# Fitting an antibody to a polar sheet on a Bacteroides gp53-like protein

A surface rich in serine and threonine offers many hydrogen bonds, but water can make those too. This site mixes such residues with lysines, tyrosines and a proline across strands and loops, so a binder must replace the displaced water while covering the scattered nonpolar surface.

The target is a gp53-like domain-containing protein from Bacteroides, possibly just one domain of it: MIHSFSYCLYKISSLGTTYAKSDFSNVGTKSLGQNGYYKFPDGLLIQWGKKTSGTYSGTIYFPSSFYDTNYSLHLTCNNGNTGNDSSWIANYTSVSSSSFGYNNKYQQAANAGSNTASFYWFAIGRWK

The starting binder is an antibody Fv: VH: EVKLLESGPGLVAPSESLSITCTISGFSLKFHDLSWIRQPPGKGLEWLGVIWSTKGKAFNSLFKSRLSITRDNSKSQVFLEMDSLQTDDTAMYYCAKPVTADTKDYWGQGTSVTVSS VL: EIVMTQSPKFMSTSIGDRVNITCKATQNIDNQVTWYQQKPGQSPQALIFLTDFRLTGVPARFTGSGSGTDFTLTINNVKSEDLADYFCLQTDNDERTFGSGTKLEIK

A model of the two together, with the target as the first chain:
Amino acid sequence: MIHSFSYCLYKISSLGTTYAKSDFSNVGTKSLGQNGYYKFPDGLLIQWGKKTSGTYSGTIYFPSSFYDTNYSLHLTCNNGNTGNDSSWIANYTSVSSSSFGYNNKYQQAANAGSNTASFYWFAIGRWK
Amino acid sequence: EVKLLESGPGLVAPSESLSITCTISGFSLKFHDLSWIRQPPGKGLEWLGVIWSTKGKAFNSLFKSRLSITRDNSKSQVFLEMDSLQTDDTAMYYCAKPVTADTKDYWGQGTSVTVSS
Amino acid sequence: EIVMTQSPKFMSTSIGDRVNITCKATQNIDNQVTWYQQKPGQSPQALIFLTDFRLTGVPARFTGSGSGTDFTLTINNVKSEDLADYFCLQTDNDERTFGSGTKLEIK
């Protein structure tokens, strides 16, 4: 009687090791902060972050390394618009499995130069 | 298994050149960055430089005029060269793979270089 | 060049204590700090990456915190195996720089 009930509870408790929980708490390795990543068991890796203002160019390190350089990298610059027509662009300049290089530029009419605006970045690829 | 192994001359005379090879295995050098670090006896860590997979290189500004870092992806090797050695260049020299948050850190065990007349 | 001012240079502590080691950068470096441990006779090993990401196999009693210019490595419940030198490293610009180091001794 009590033995049979305990066996059923054992079977129920083991489901979390076989199936994903409804809140995904047992799925993959992750850190969901402002600079974070989600590493899925099947090999998908999603990473993101924010570069704060004050820097024209540099290198951003991923929280987790991609398997190779076959990932998709996206940067979006915060436009420091003060009512002018201008485009503020963060560009990647290089990639590796663990990092990417960037620079920040602006274009306003025929003028171009460097900027120090913050930007968000996002990358998706595989970790295996 | 990821491994890094430094190989260098051990003893070098003052004003001569140093050449150290880092041989890696367990990952593809083509997609990765490697750094060189040294540690003089009884002192702290000095970052020397990095070679990225596609961005090129950067060096410690104090040593920049004397340093060269190159790579051969087909041999899984990275090379450090330093000219005009002085006795204060005596140190343990390390190569290291970039750190990641959810894996083990990988440094070579280092190679000792002594600069002595 | 970004200078990392690390303190204290030397610390003597007892097993079970809580230890704080700090690094201050000369400019904003976002979260681009790595903390290293070097036990006697060994190569350095990273403990904490990007300020607060603990590496695989690093005990939970090691934690990192901070942002901008001020960063802290905290060791809770210090153990005898924590006898080591500790270093911070900034990686915000292409020329990276180590802090000068902290020697931790256990009474």

Residues are numbered sequentially along each chain, not by an antibody scheme. All structures and outcomes here come from computed models, not measurements. Each design is compared with the template, the best design so far.

## Light-chain Arg96His

Predicted binding is essentially unchanged, and the template stays. In CDR-L3, histidine both hydrogen-bonds to target Tyr61 and rests against it, as arginine does. Either flat, polar group seems to serve.

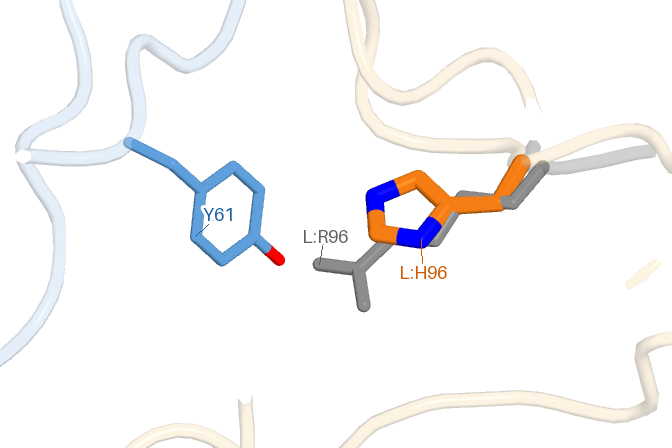
Light-chain Arg96His beside target Tyr61, with the old side chain gray, the new one orange and target residues blue. These views use one predicted model apiece and draw its polar contacts as dashes; the text follows the consensus of the predictions, so the two can differ.

## Light-chain Leu50Val

Predicted affinity falls sharply. The CDR-L2 leucine lies against target Pro63, whereas the valine variant cannot be placed reliably. Valine is shorter and branches nearer the backbone, so it may fail to reach the proline.

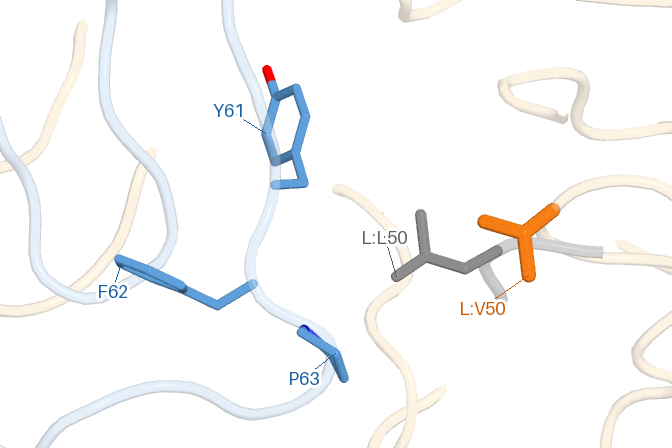
Light-chain Leu50Val with target Tyr61, Phe62 and Pro63.

## Heavy-chain Ala101Phe and light-chain Leu50Val

The pair is strongly disfavored by the calculation. Ala101 in CDR-H3 makes a backbone-to-backbone hydrogen bond with target Pro63, but the variant has no trustworthy binding geometry. Leu50Val is damaging alone, so we learn only that phenylalanine does not rescue it.

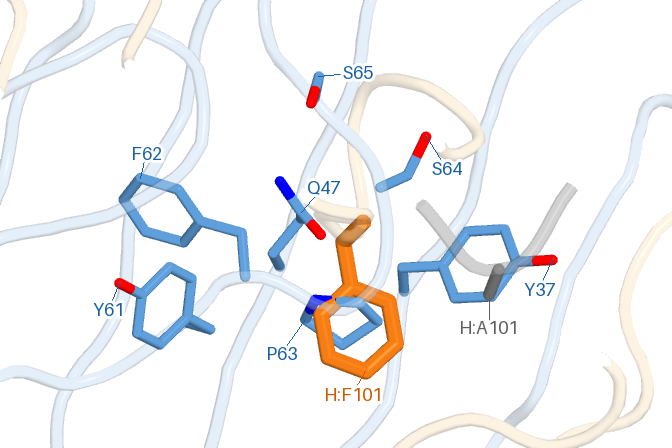
Heavy-chain Ala101Phe, overlaid on the template's pose, near target Tyr37, Pro63 and Ser64.

## Heavy-chain Asp102Trp

This is expected to be a much weaker binder. The CDR-H3 aspartate forms a salt bridge with target Lys39 and a hydrogen bond with Ser64. Tryptophan removes the charge and adds bulk, either of which could explain why no dependable complex emerges.

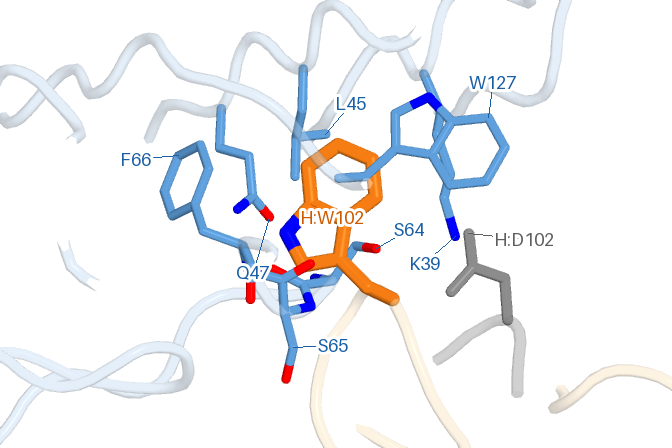
Heavy-chain Asp102Trp, overlaid on the template's pose, near target Lys39 and Ser64.

## Heavy-chain Lys55Asn

The substitution is predicted to be harmless, but is not kept. The CDR-H2 lysine hydrogen-bonds to target Thr59 and the Gly58 backbone and touches Ser94. Asparagine makes no lasting contact, while heavy-chain Ser53 settles against target Ser96. The lysine's bonds appear dispensable.

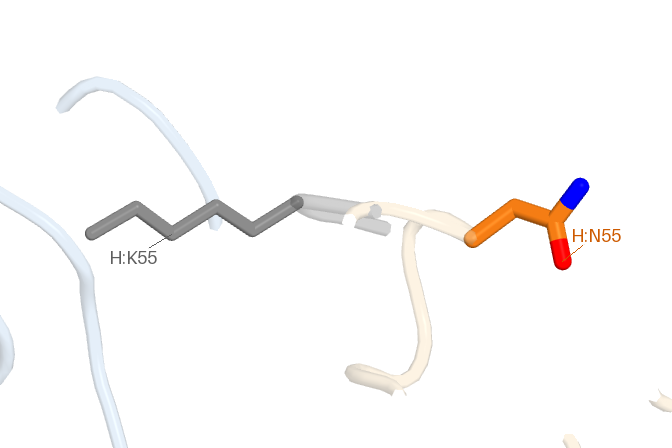
Heavy-chain Lys55Asn, with the old binder overlaid on the new pose.

## Heavy-chain Asp33His and light-chain Asp30Glu

Predicted binding is greatly reduced. Heavy-chain Asp33 hydrogen-bonds to target Ser96, Ser98 and Ser99, while light-chain Asp30 pairs with target Lys51 and bonds to Thr52. The variant's placement is too uncertain to read contacts from, and the blame cannot be divided.

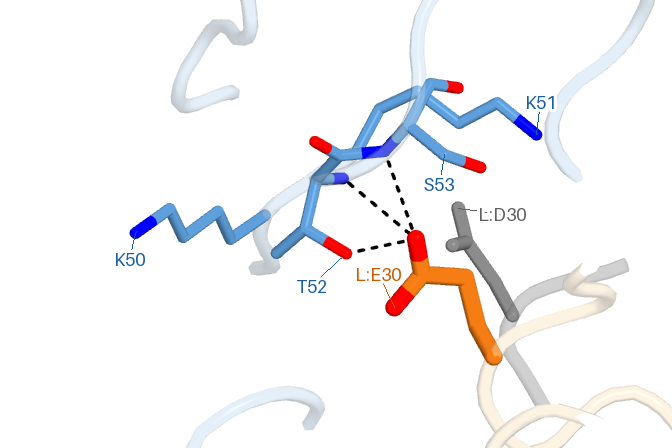
Light-chain Asp30Glu with target Lys51, Thr52 and Ser53.

## Heavy-chain Val99Gly

Predicted affinity rises, and this becomes the template. Neither residue has a steady target contact. Elsewhere, heavy-chain Ala101 now meets target Tyr37, and light-chain Phe49 and Leu50 reach target Tyr61. Glycine may give CDR-H3 the room or flexibility to let these groups settle closer.

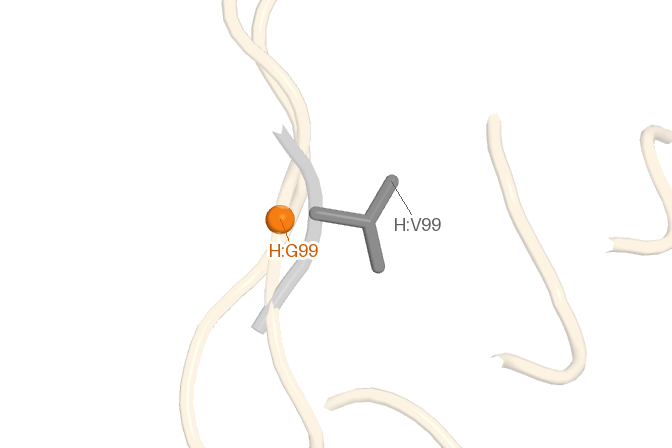
Heavy-chain Val99Gly, with no target residue close enough to draw.

## Heavy-chain Thr100Ser

Predicted binding holds level, so threonine stays. It touches target Ser64 and Ser65, while serine retains only Ser64. Heavy-chain Asp33 gains a bond to target Ser98, and heavy-chain Thr54 leaves target Ser94. The methyl group seems to matter little.

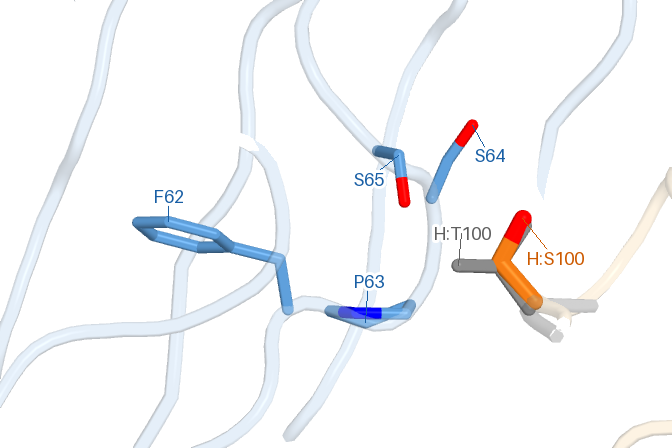
Heavy-chain Thr100Ser with target Ser64 and Ser65.

## Heavy-chain Trp52Phe and light-chain Asn93Glu

The calculation favors this pair, and both substitutions join the template. Tryptophan grazes target Thr59 and Ser99, and phenylalanine grazes Thr59 and Tyr61. Glutamate brushes target Thr55, where asparagine had no steady contact.

The larger changes are indirect. Light-chain Gln32 gains a hydrogen bond to the target Thr59 backbone, heavy-chain Lys55 bonds to Thr59, and light-chain Asn31 meets target Asn35. Heavy-chain Phe31 gives up its hold on target Asp68, Thr69 and Ser97. The Fv appears to reseat slightly, though neither substitution can be credited alone.

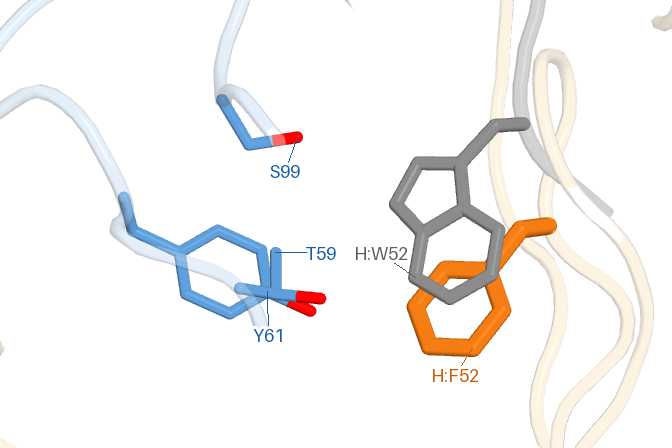
Heavy-chain Trp52Phe with target Thr59, Tyr61 and Ser99.

## Light-chain Asp92Tyr

This substitution is predicted to be harmful. The CDR-L3 aspartate hydrogen-bonds to target Ser53 and Thr55, and tyrosine engages only Thr55. Light-chain Asn28 and Asp30 also lose backbone bonds to target Thr52 and Ser53, respectively, suggesting that the ring disturbs the surrounding network.

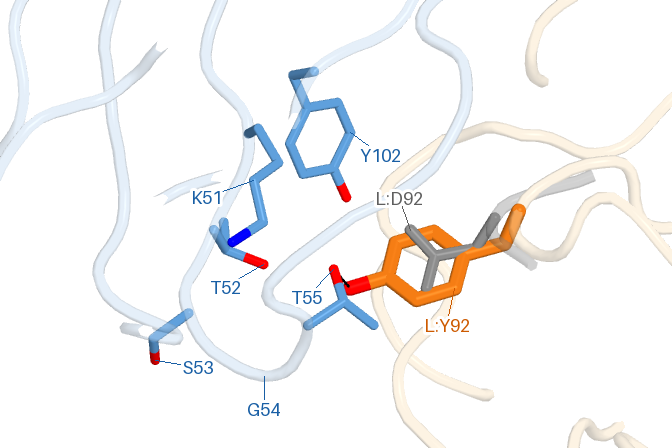
Light-chain Asp92Tyr with target Thr52, Ser53 and Thr55.

## Light-chain Asp30Glu and Asp94Glu

Predicted affinity drops steeply. Glu30 keeps the bonds to target Thr52 and gains a salt bridge to Lys51, but loses Ser53. Asp94 hydrogen-bonds to target Thr59 and covers Gly58, whereas Glu94 only skims Thr59. Light-chain Asn28 also loosens its grip. Charge is conserved, so length is the likely problem, at one position or both.

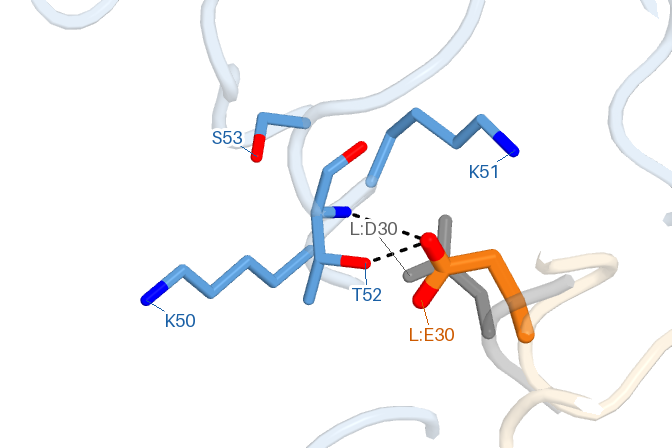
Light-chain Asp30Glu with target Lys50, Lys51, Thr52 and Ser53.

## Light-chain Asp94Gly

Predicted binding is reduced. Glycine loses the aspartate's contacts with target Gly58 and Thr59, and heavy-chain Lys55 also releases Thr59. New contacts from heavy-chain Phe31 and light-chain Glu93 do not compensate. Together with the glutamate design, this suggests that a short polar side chain fits here.

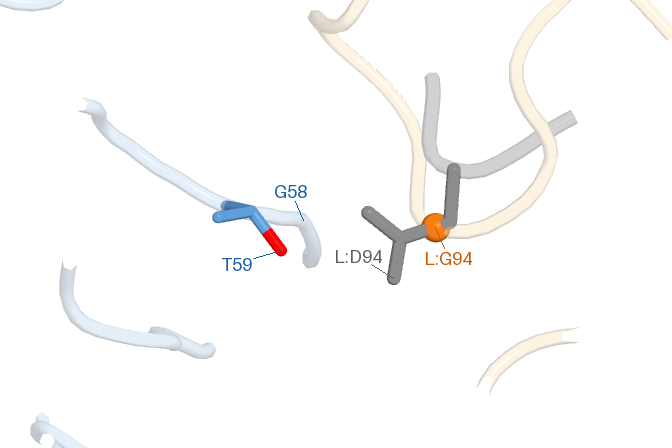
Light-chain Asp94Gly with target Gly58 and Thr59.

## Heavy-chain Phe31Asp

The calculation is indifferent, and the template stands. In this template the CDR-H1 phenylalanine only brushes target Ser97, and aspartate makes no stable contact. A drastic chemical change probably costs little because the position is now peripheral.

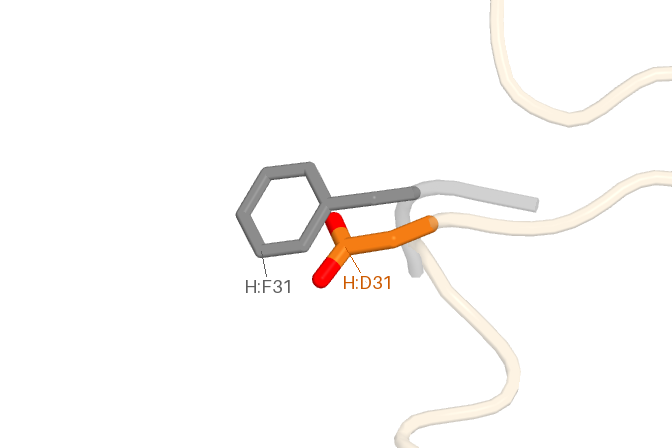
Heavy-chain Phe31Asp, with no target residue close enough to draw.

## Heavy-chain Ala101Gly

Predicted affinity is about the same, so alanine remains. Glycine loses target Tyr37 but preserves the backbone bond to Pro63. Heavy-chain Thr100 picks up target Ser65 and Ser98, while light-chain Phe49 slips off Pro63. The main chain may matter more here than the methyl.

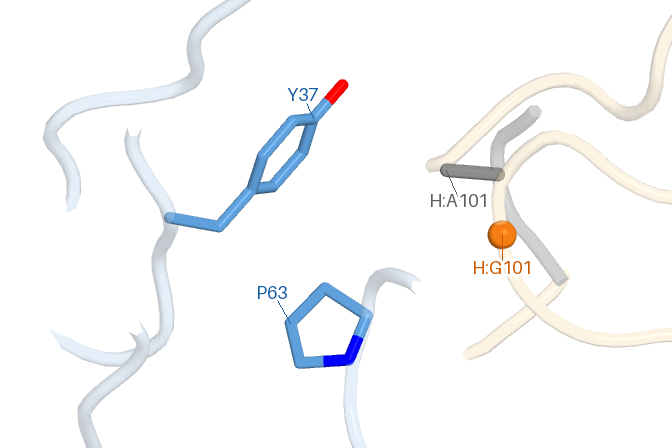
Heavy-chain Ala101Gly with target Tyr37 and Pro63.

## Light-chain Gln32Phe

The calculation heavily disfavors this design. In CDR-L1, phenylalanine trades glutamine's hydrogen bond to the target Thr59 backbone for contact with Lys51 and Ile60. Light-chain Asp30 and Asp92 gain salt bridges to Lys51, but light-chain Asp94 pulls away from target Gly58 and light-chain Arg96 no longer lies against target Tyr61. The ring probably strands a polar backbone group and shifts its neighbors.

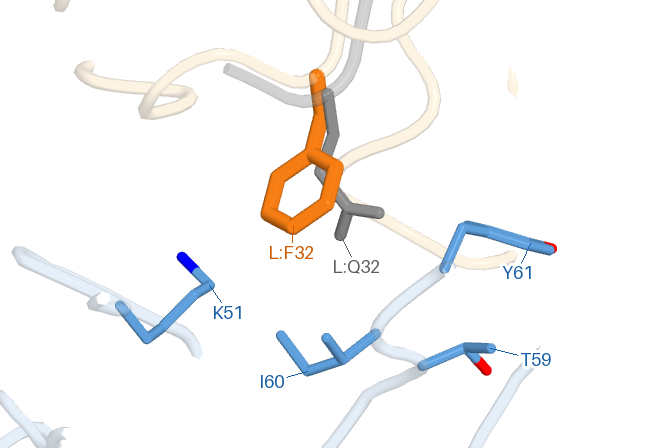
Light-chain Gln32Phe with target Lys51, Thr59, Ile60 and Tyr61.

## Light-chain Thr91Gly

A weaker binder is expected. The CDR-L3 threonine sits against target Tyr61, while glycine only grazes Thr59, and light-chain Gln32 loses its bond to the Thr59 backbone. Threonine may both cover the ring and brace the glutamine.

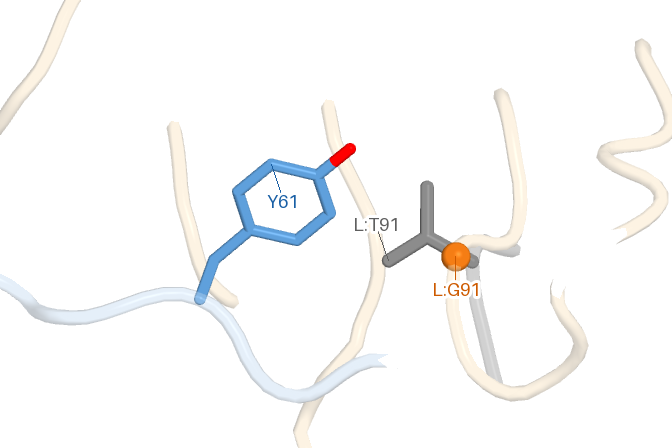
Light-chain Thr91Gly beside target Tyr61.

## Light-chain Arg96Gln

Predicted affinity falls. Glutamine keeps the hydrogen bond to target Tyr61 but not the close fit against it, and heavy-chain Lys55 releases target Thr59. Histidine kept both interactions with Tyr61 in the starting template at no predicted cost, so covering the tyrosine seems to matter.

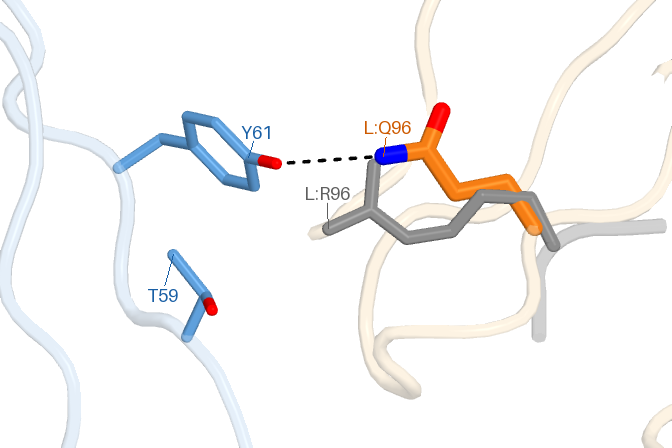
Light-chain Arg96Gln with target Thr59 and Tyr61.

## What this target wants

The best design combines heavy-chain Trp52Phe and Val99Gly with light-chain Asn93Glu. Its predicted binding is much better than the start's, although the modelled interface is only moderately certain.

Its sequence is: VH: EVKLLESGPGLVAPSESLSITCTISGFSLKFHDLSWIRQPPGKGLEWLGVIFSTKGKAFNSLFKSRLSITRDNSKSQVFLEMDSLQTDDTAMYYCAKPGTADTKDYWGQGTSVTVSS VL: EIVMTQSPKFMSTSIGDRVNITCKATQNIDNQVTWYQQKPGQSPQALIFLTDFRLTGVPARFTGSGSGTDFTLTINNVKSEDLADYFCLQTDEDERTFGSGTKLEIK

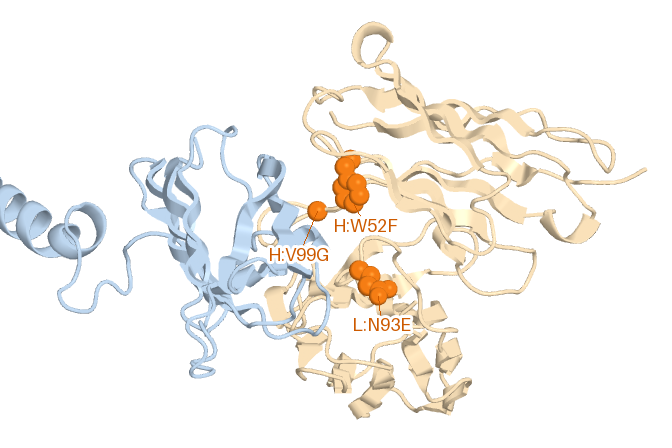
The final complex, with the target pale blue, the binder pale orange and side chains that differ from the start as orange spheres.

The predictions favor close cover for target Tyr61 and Pro63: leucine at light-chain 50, threonine at 91 and arginine, or possibly histidine, at 96, alongside light-chain Phe49 and Phe53. Around this core they favor well-matched polar groups. Heavy-chain Asp102 meets target Lys39, light-chain Gln32 and Asp94 hold target Thr59, and light-chain Asp30 and Asp92 grip the target loop from Thr52 to Thr55.

Heavy-chain 31, 55 and 100 tolerate the changes tried, as does glycine at 101. The predicted gains come from substitutions that scarcely touch the target, including glycine at heavy-chain 99, and probably work by reseating their neighbors. The calculations argue against putting aromatic rings in place of the polar anchors, lengthening light-chain Asp30 and Asp94 together, or trimming the side chains that cover target Tyr61 and Pro63.